# Nanobody substitutions against a Glaesserella TusA family sulfurtransferase

The target was a sulfurtransferase TusA family protein from Glaesserella sp.

Target sequence: MEYQLDLSDYRCPLPVLMTKRALHSLMPGERLSVIVRHDVSLNDFALLCEKIGARLLQSECLNNGKWTLQFELQAVSSD

Starting nanobody, numbered sequentially rather than by an antibody scheme: QVQLQESGGGLVQAGGSLRLSCTASGRTSGIFYMGWFRQAPGKDREFVAAIDLGDGSTDNAGSVKGRFTISRDNAKNTVYLQMNSLKPEDTAVYYCAALTLIMRGRITPEIYWGQGTQVTVSS

Structure prediction before any mutation:
């Protein structure tokens, strides 16, 4: 299952917080495509992926000053 | 569907302290983050601090780190912003914000804003 989330109207840190909440609601193997402003910190999304157990499959800069980021929630291993 | 009521703003001398409160009412069960933004005259609204209502983690803007503390009272659907060591540059309208995420077929983000409360820090 792949979900869409448009966060291009939100400024830092809201896109990362919203993405975090959305990823927590997915099942392993599901995907999330997020649209964000070009001025977000991609490093913050990379750190989020490590924390949650998600993978950033693709990042694409759009010609309108936005990024499309595609995430996949991985199978979670317990601590 | 969510209404936010701020209180606690006012005039204070530099070095002083204020405590802002924001109480959420309405359909509050979907709120996952609450926090504060501020807008000074002639500037864009900027993030100040937020708290995750699930795990209690907090995020603070660098400009207020070490001086402002966000906390919550879940029983009252209320968050607080303790502002210490206030500076004239902290002068702004402070807005409470609540974040919801609706996951029905697609993911719909919402942000709700309070009316704002004025904080003025005199030198």
């Amino acid at each position: 299952m792949e979900y869409q989330l448009d966060l291009s109207d939100y400024r830092c840190p809201l896109p990362v917080l919203m993405t975090k909440r959305a990823l927590h609601s997915l099942m392993p193997g599901e995907r999330l495509s997020v649209i964000v402003r070009h001025d977000v910190s991609l490093n913050d999304f990379a750190l989020l992926c490590e924390k949650i157990g998600a993978r950033l499959l693709q990042s694409e800069c759009l010609n309108n000053g936005k990024w499309t980021l595609q995430f996949e929630l991985q199978a979670v291993s317990s601590d | 569907q969510v209404q936010l009521q701020e209180s606690g703003g006012g005039l204070v001398q530099a070095g002083g302290s204020l405590r802002l409160s924001c109480t959420a009412s309405g359909r509050t069960s979907g709120i996952f983050y609450m926090g504060w933004f501020r807008q000074a005259p002639g500037k864009d609204r900027e993030f100040v601090a937020a708290i995750d209502l699930g795990d209690g983690s907090t995020d603070n803007a660098g400009s207020v780190k070490g001086r402002f503390t966000i906390s919550r009272d879940n029983a009252k659907n209320t968050v607080y912003l303790q502002m210490n060591s206030l500076k004239p540059e902290d002068t702004a309208v402070y807005y409470c914000a609540a974040l919801t995420l609706i996951m029905r077929g697609r993911i719909t983000p919402e942000i709700y804003w309070g009316q704002g409360t004025q904080v003025t820090v005199s030198s």

Every structure and every effect on binding reported here came from a computed prediction, not a measurement.

## Round 1: L101D

Owing to L101D, the complex was predicted to weaken. Leu101, in the binder's CDR3, had rested against Arg21 and Ala22 on a target helix. With aspartate there, the model could not place the binder reliably, so no new contacts could be read. The nearby arginine might seem to invite an acid, but leucine was probably valuable for covering nonpolar surface, including the arginine's hydrocarbon stem. The starting design remained the running best.

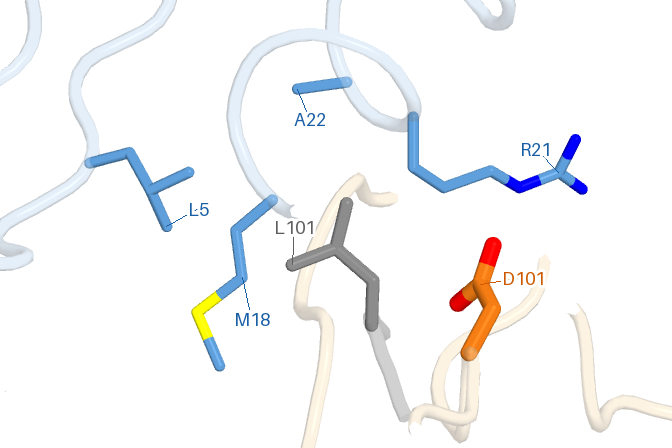
L101D is shown with target residues Leu5, Met18, Arg21 and Ala22, with the old side chain in gray, the new one in orange and the target's residues in blue. Here and below, any dashes link polar atoms that lie close in one sampled model; some don't hold up in repeat predictions, and the text doesn't count them.

## Round 2: E110R

E110R left predicted binding to the target about unchanged. Glu110 in CDR3 only grazed the target's Tyr10 and Met18, and arginine did the same. Tolerance of a full charge reversal suggested that this side chain lay at the margin of the interface. The substitution was not kept in this round.

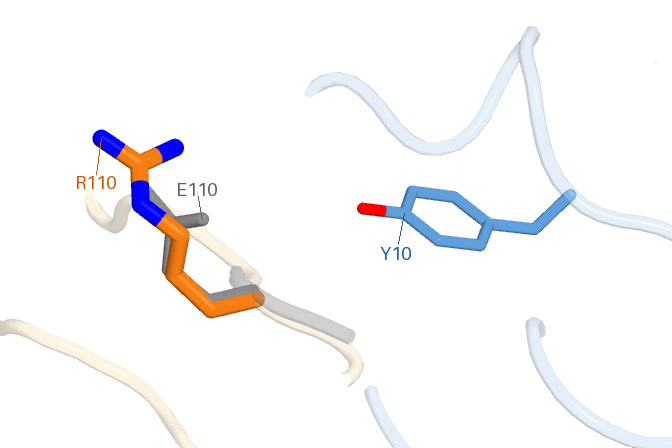
E110R is shown with the target's Tyr10.

## Round 3: G105R

For G105R, the predicted effect was favorable for binding. Gly105 in CDR3 had made only slight contact with the target's Tyr3. Arg105 lay against the target's Met1 and formed a main-chain hydrogen bond with Gln4, in the strand near the target's N-terminus.

That bond did not use the arginine side chain, so the gain may have come partly from replacing a flexible glycine and settling the loop alongside the strand. The G105R design became the running best.

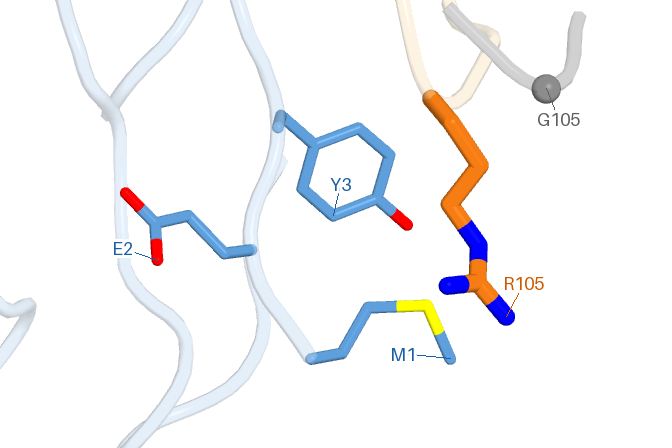
G105R is shown with target residues Met1, Glu2 and Tyr3.

## Round 4: S57Q

With S57Q, the modelled complex held together much as before. Ser57 in CDR2 had only brushed the target's Lys20, whereas the longer glutamine hydrogen-bonded to both Lys20 and Lys51. Such bonds to flexible surface lysines often add little, because water satisfies the same groups well. Serine was retained.

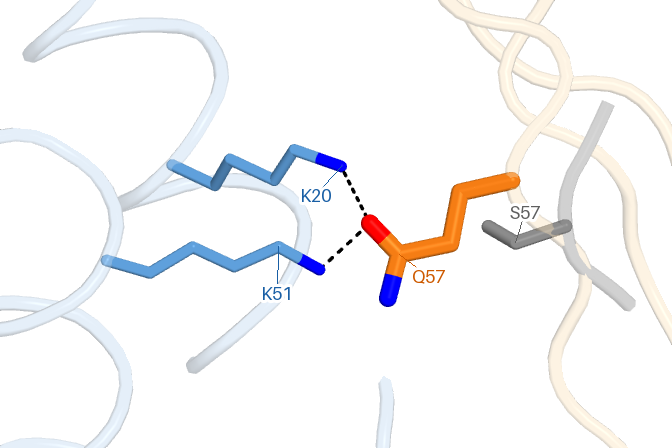
S57Q is shown with the target's Lys20 and Lys51.

## Round 5: I102T and E110R

Together, I102T and E110R strengthened predicted binding to the target. Neither CDR3 position had a persistent target contact in the running best. Thr102 still had none, and Arg110 only skimmed the target's Tyr10. Elsewhere, the binder's Tyr33 gained a hydrogen bond to the target's Lys20.

The contacts at the substituted sites did not explain the gain, which may have reflected a change in how the loop sat. E110R had been neutral alone, but that was before G105R, and I102T was never tried alone, so neither could take the credit. Both were carried forward.

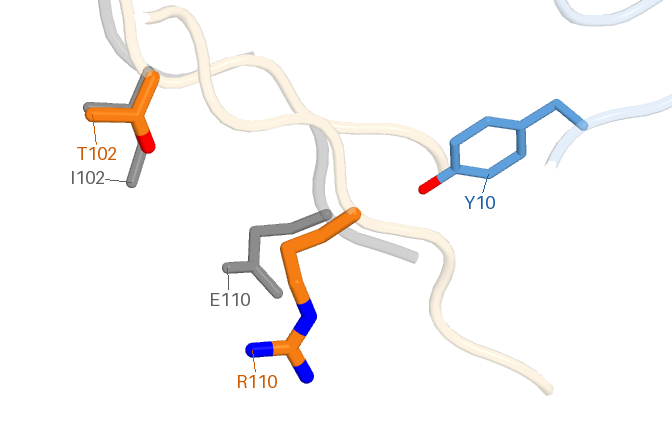
I102T and E110R are shown with the target's Tyr10.

## Round 6: R106I

The computed effect of R106I was neutral for binding. Arg106 in CDR3 made only glancing contact with the target's Gln4, as did isoleucine. Exchanging a long, charged side chain for a branched, nonpolar one mattered little, probably because neither engaged the target closely. Arg106 stayed.

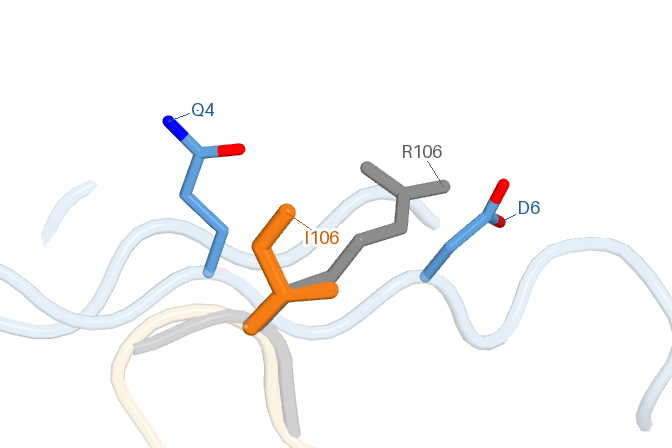
R106I is shown with the target's Gln4 and Asp6.

## Round 7: L101E

Owing to L101E, the complex was predicted to weaken sharply. Leucine had covered the target's Arg21 and Ala22, and with glutamate the model again found no trustworthy arrangement of the two proteins. Lengthening the acidic side chain had not helped, which supported the inference that this site wanted nonpolar contact more than a charged partner for Arg21. The running best was unchanged.

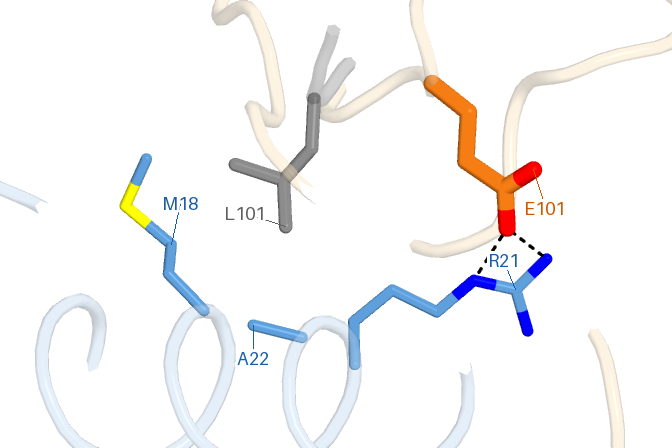
L101E is shown with target residues Met18, Arg21 and Ala22.

## Round 8: F32K and R106Y

F32K combined with R106Y weakened predicted binding to the target. Phe32 in CDR1 had lain against the target's Met18 and Arg21. Lys32 kept contact with Arg21 but lost Met18, and it brought a positive charge close to that of the arginine. Tyr106, like the arginine it replaced, scarcely reached the target's Gln4.

Nearby, the binder's Tyr33 gave up its hydrogen bond to Lys20, bonded to the backbone of Leu17 and leaned on Arg21, while the binder's Asp52 gained a salt bridge with Arg21. Repulsion and lost nonpolar contact at position 32 were a plausible cause of the decline, although neither substitution was tested alone. Both were dropped.

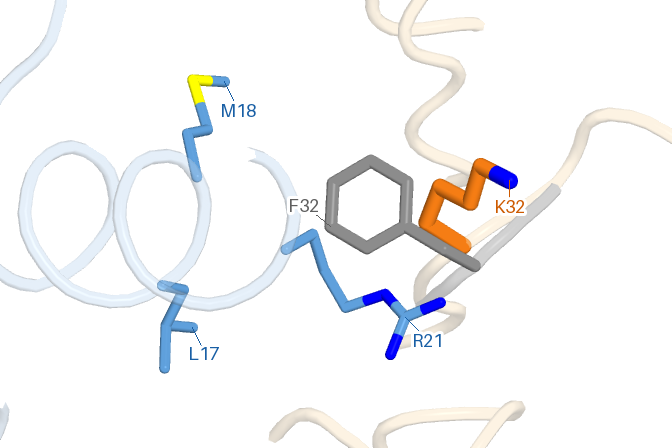
F32K is shown with target residues Leu17, Met18 and Arg21.

## Round 9: I107V and P109F

For I107V with P109F, the predicted effect was strongly unfavorable for binding. In CDR3, Ile107 had nestled against the target's Tyr3 and Leu5 and shared a main-chain hydrogen bond with Gln4. Valine kept the side-chain contacts but not the bond. Pro109 had fitted among the target's Leu5, Leu7, Tyr10 and Met18, and phenylalanine lost Tyr10 while reaching Arg21.

The binder also lost the contacts of Phe32 with Met18 and Leu101 with Ala22, along with the hydrogen bond from Tyr33 to Lys20. Such scattered losses suggested a shifted loop, but the damage could not be divided between the substitutions. Neither was kept.

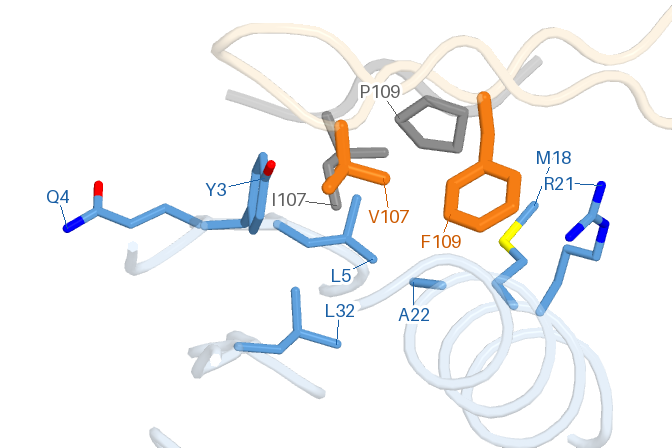
I107V and P109F are shown with target residues Tyr3, Gln4, Leu5, Met18, Arg21, Ala22 and Leu32.

## Round 10: P109I

With P109I alone, the modelled complex became much weaker. Isoleucine retained the target's Leu5 and Met18 but lost Leu7 and Tyr10. The binder's Phe32 also parted from Met18, its Met103 parted from Ala22, and its Arg105 lost the main-chain bond to Gln4.

Both replacements tried at position 109 were nonpolar, so hydrophobicity was apparently not enough. Proline's compact ring and restricted backbone probably filled this site while holding CDR3 in shape. Pro109 was retained.

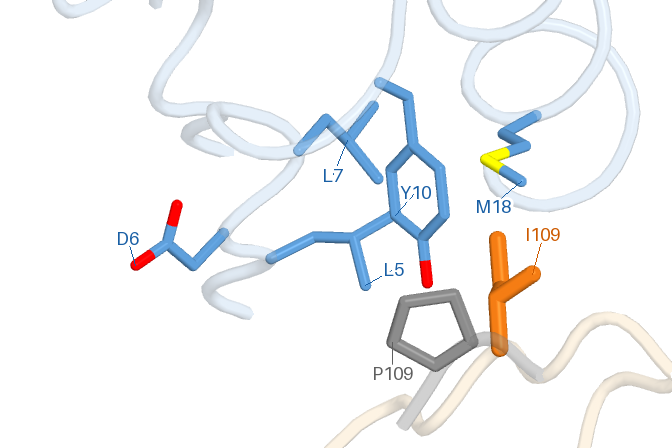
P109I is shown with target residues Leu5, Asp6, Leu7, Tyr10 and Met18.

## Round 11: M103Y

M103Y greatly weakened predicted binding to the target. Met103 in CDR3 had lain across Ala22 and Ser25 on the target helix. Tyrosine stayed against Ser25 and added a hydrogen bond to it, but lost Ala22. A flexible methionine may have followed this surface better than a rigid ring, though the contacts alone hardly accounted for so large a drop. The substitution was discarded.

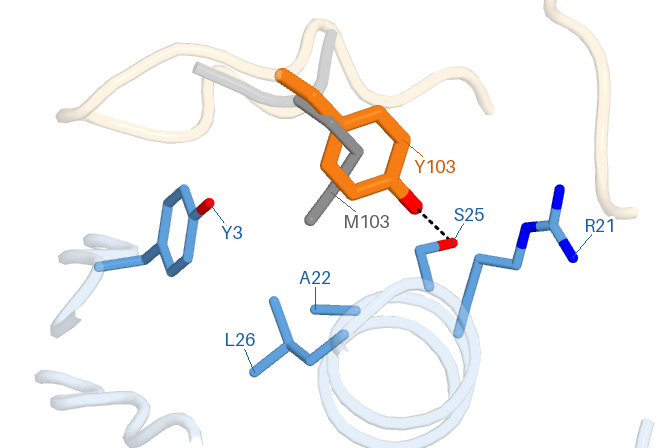
M103Y is shown with target residues Tyr3, Arg21, Ala22, Ser25 and Leu26.

## Round 12: I111D

The computed effect of I111D was strongly unfavorable for binding. Ile111 in CDR3 had covered the target's Tyr10, Leu14 and Met18. Aspartate still touched Tyr10 and hydrogen-bonded to it, but left the other two. The contact of the binder's Met103 with Ala22 and the main-chain bond from its Arg105 to Gln4 also disappeared.

The new hydrogen bond was probably poor compensation for putting a charge against a hydrophobic patch. Ile111 stayed.

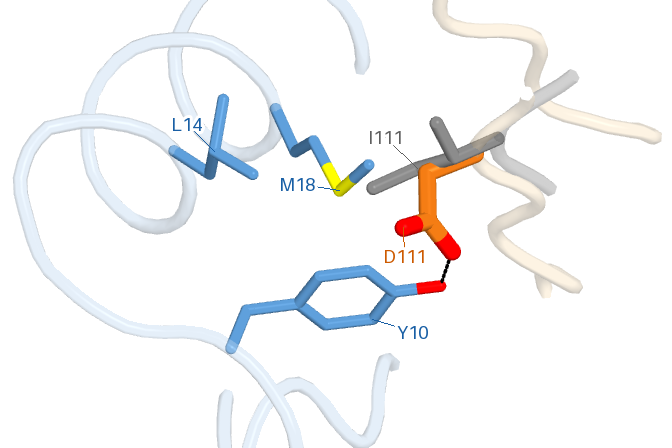
I111D is shown with target residues Tyr10, Leu14 and Met18.

## Round 13: Y33K

Owing to Y33K, the complex was predicted to weaken. Tyr33 in CDR1 had rested on the target's Leu17 and hydrogen-bonded to Lys20. Lysine kept the Leu17 contact but lost the bond. It also placed a positive charge near a helix that already carried Lys20 and Arg21, which may have been the greater cost. The running best was unchanged.

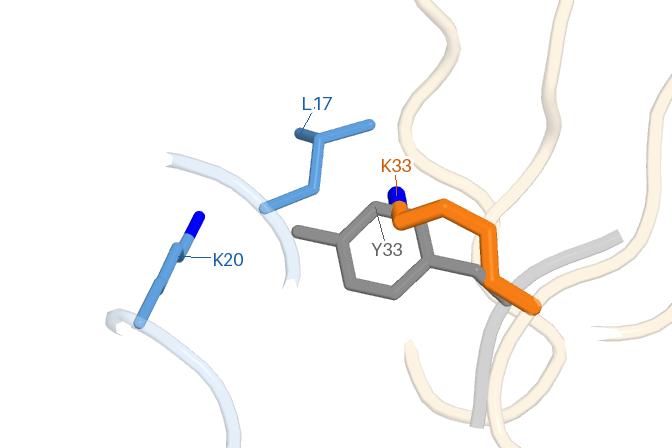
Y33K is shown with the target's Leu17 and Lys20.

## Round 14: L101I

L101I weakened predicted binding to the target. Isoleucine touched the target's Arg21 and Ala22 just as leucine had, but the binder's Met103 lost its contact with Ala22. The two side chains are equal in size and similar in hydrophobicity, so shape was the likely difference: isoleucine branches closer to the backbone and may have nudged the loop. Leucine was retained.

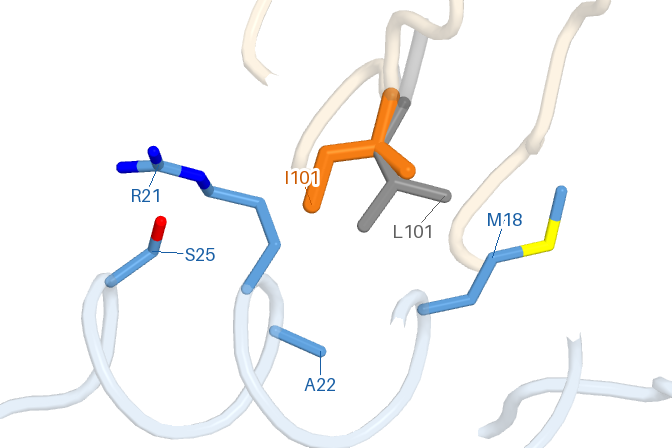
L101I is shown with target residues Met18, Arg21, Ala22 and Ser25.

## Round 15: L101Y

For L101Y, the predicted effect was strongly unfavorable for binding. Tyrosine kept leucine's contacts with the target's Arg21 and Ala22, extended to Leu5 and Met18, and hydrogen-bonded to the Met18 backbone. Around it, however, the binder's Phe32 lost Met18, Met103 lost Ala22, and Tyr33 traded its bond to Lys20 for one to the Leu17 backbone.

The bulky ring seemed to have won its contacts by displacing its neighbors. The substitution was not kept.

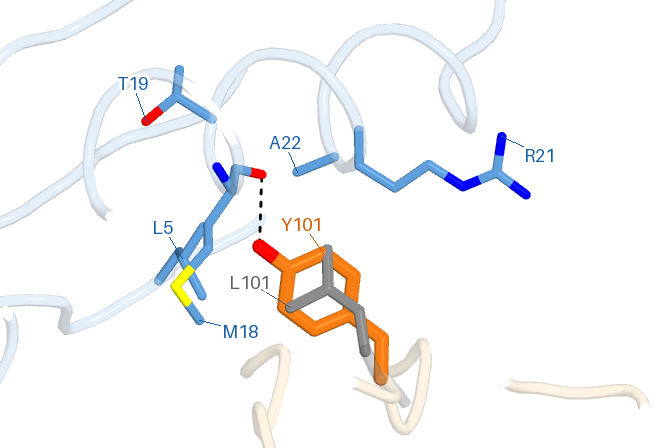
L101Y is shown with target residues Leu5, Met18, Thr19, Arg21 and Ala22.

## Round 16: Y33N

With Y33N, the modelled complex strengthened. Tyrosine had lain against the target's Leu17 and bonded to Lys20, whereas asparagine lacked that bond and only grazed Leu17. The binder's Leu99 in CDR3 gained contact with Leu17, while Met103 lost Ala22.

A smaller, uncharged residue may have let Leu99 settle against the helix. Since both lysine and asparagine gave up the Lys20 bond, with opposite outcomes, that bond was apparently dispensable, and size or charge probably mattered more. The Y33N design became the running best.

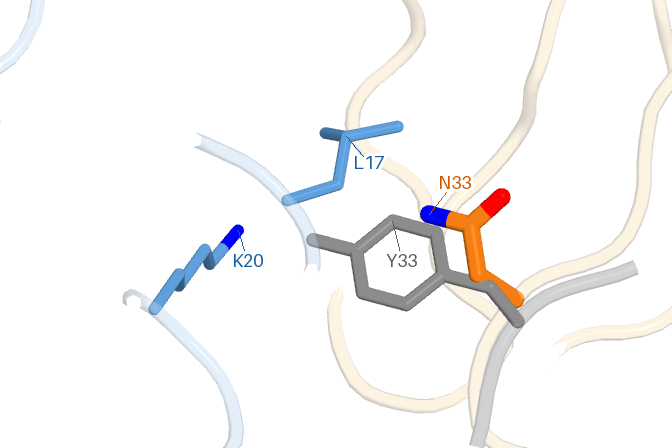
Y33N is shown with the target's Leu17 and Lys20.

## Round 17: L101M

L101M left predicted binding to the target essentially unchanged. Leu101 now touched the target's Met18, Arg21 and Ala22, and methionine reached the same residues. The binder's Ile111 gained contact with Met18, while Leu99 lost Leu17 and Pro109 lost Leu7.

Methionine was the only replacement tolerated here, although it alone was tested alongside Asn33. Like leucine, it is nonpolar, has no ring and does not branch next to the backbone, which probably suited the space. Leucine was retained.

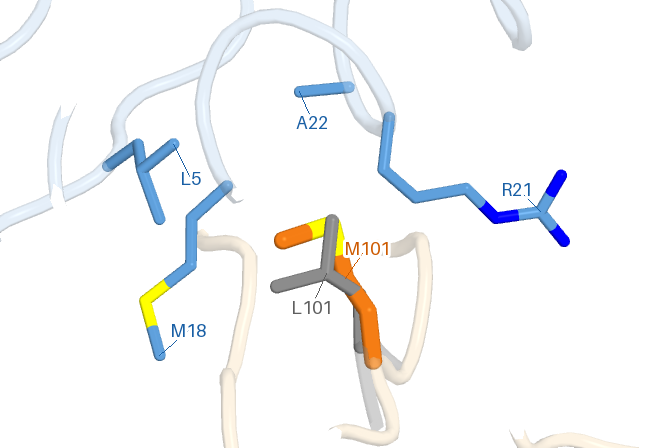
L101M is shown with target residues Leu5, Met18, Arg21 and Ala22.

## The final design

The best design overall came from round 16 and carried Y33N, I102T, G105R and E110R. Its predicted binding was far better than that of the starting design, and its interface was modelled with confidence.

Final sequence: QVQLQESGGGLVQAGGSLRLSCTASGRTSGIFNMGWFRQAPGKDREFVAAIDLGDGSTDNAGSVKGRFTISRDNAKNTVYLQMNSLKPEDTAVYYCAALTLTMRRRITPRIYWGQGTQVTVSS

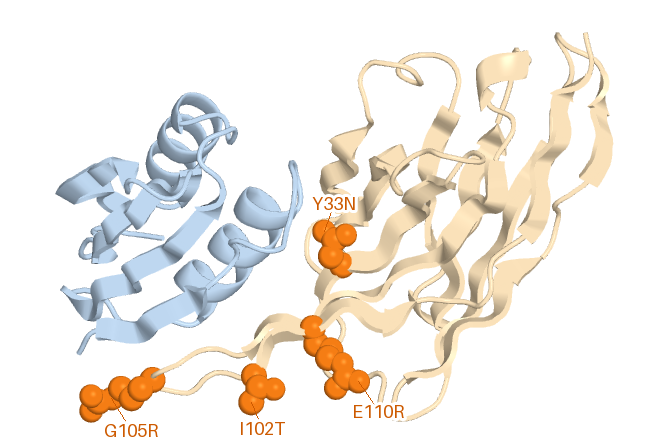
The whole final complex is shown with the target in pale blue, the binder in pale orange and the side chains that differ from the start as orange spheres.

## What the predictions favored against this target

The predictions favored a closely fitted, nonpolar CDR3 spanning the target's helix and N-terminal strand. Position 101 needed leucine or methionine against Met18, Arg21 and Ala22. Proline was preferred at 109, among Leu5, Leu7, Tyr10 and Met18, as were methionine at 103 near Tyr3 and Ser25, and isoleucine at 111 against Tyr10. Along the strand, the binder's Arg105 and Ile107 made main-chain bonds to Gln4 while their side chains covered Met1, Tyr3 and Leu5.

Outside CDR3, the predictions favored a small, neutral asparagine at 33, and the best design kept Phe32 against the target's Met18 and Arg21. Other binder contacts were present but never varied: Leu99 on Leu14, Leu17 and Met18, framework Phe37 on Leu14, framework Phe47 on Pro13, and salt bridges from Asp52 and Asp55 to Lys20. Binder positions 57, 106 and 110 each accepted a single substitution with little predicted effect.

The models argued against acids at binder positions 101 and 111, tyrosine at 101 and 103, isoleucine at 101 and 109, and lysine in CDR1 near the target's Lys20 and Arg21. A new hydrogen bond was not predicted to repay a disturbed nonpolar fit.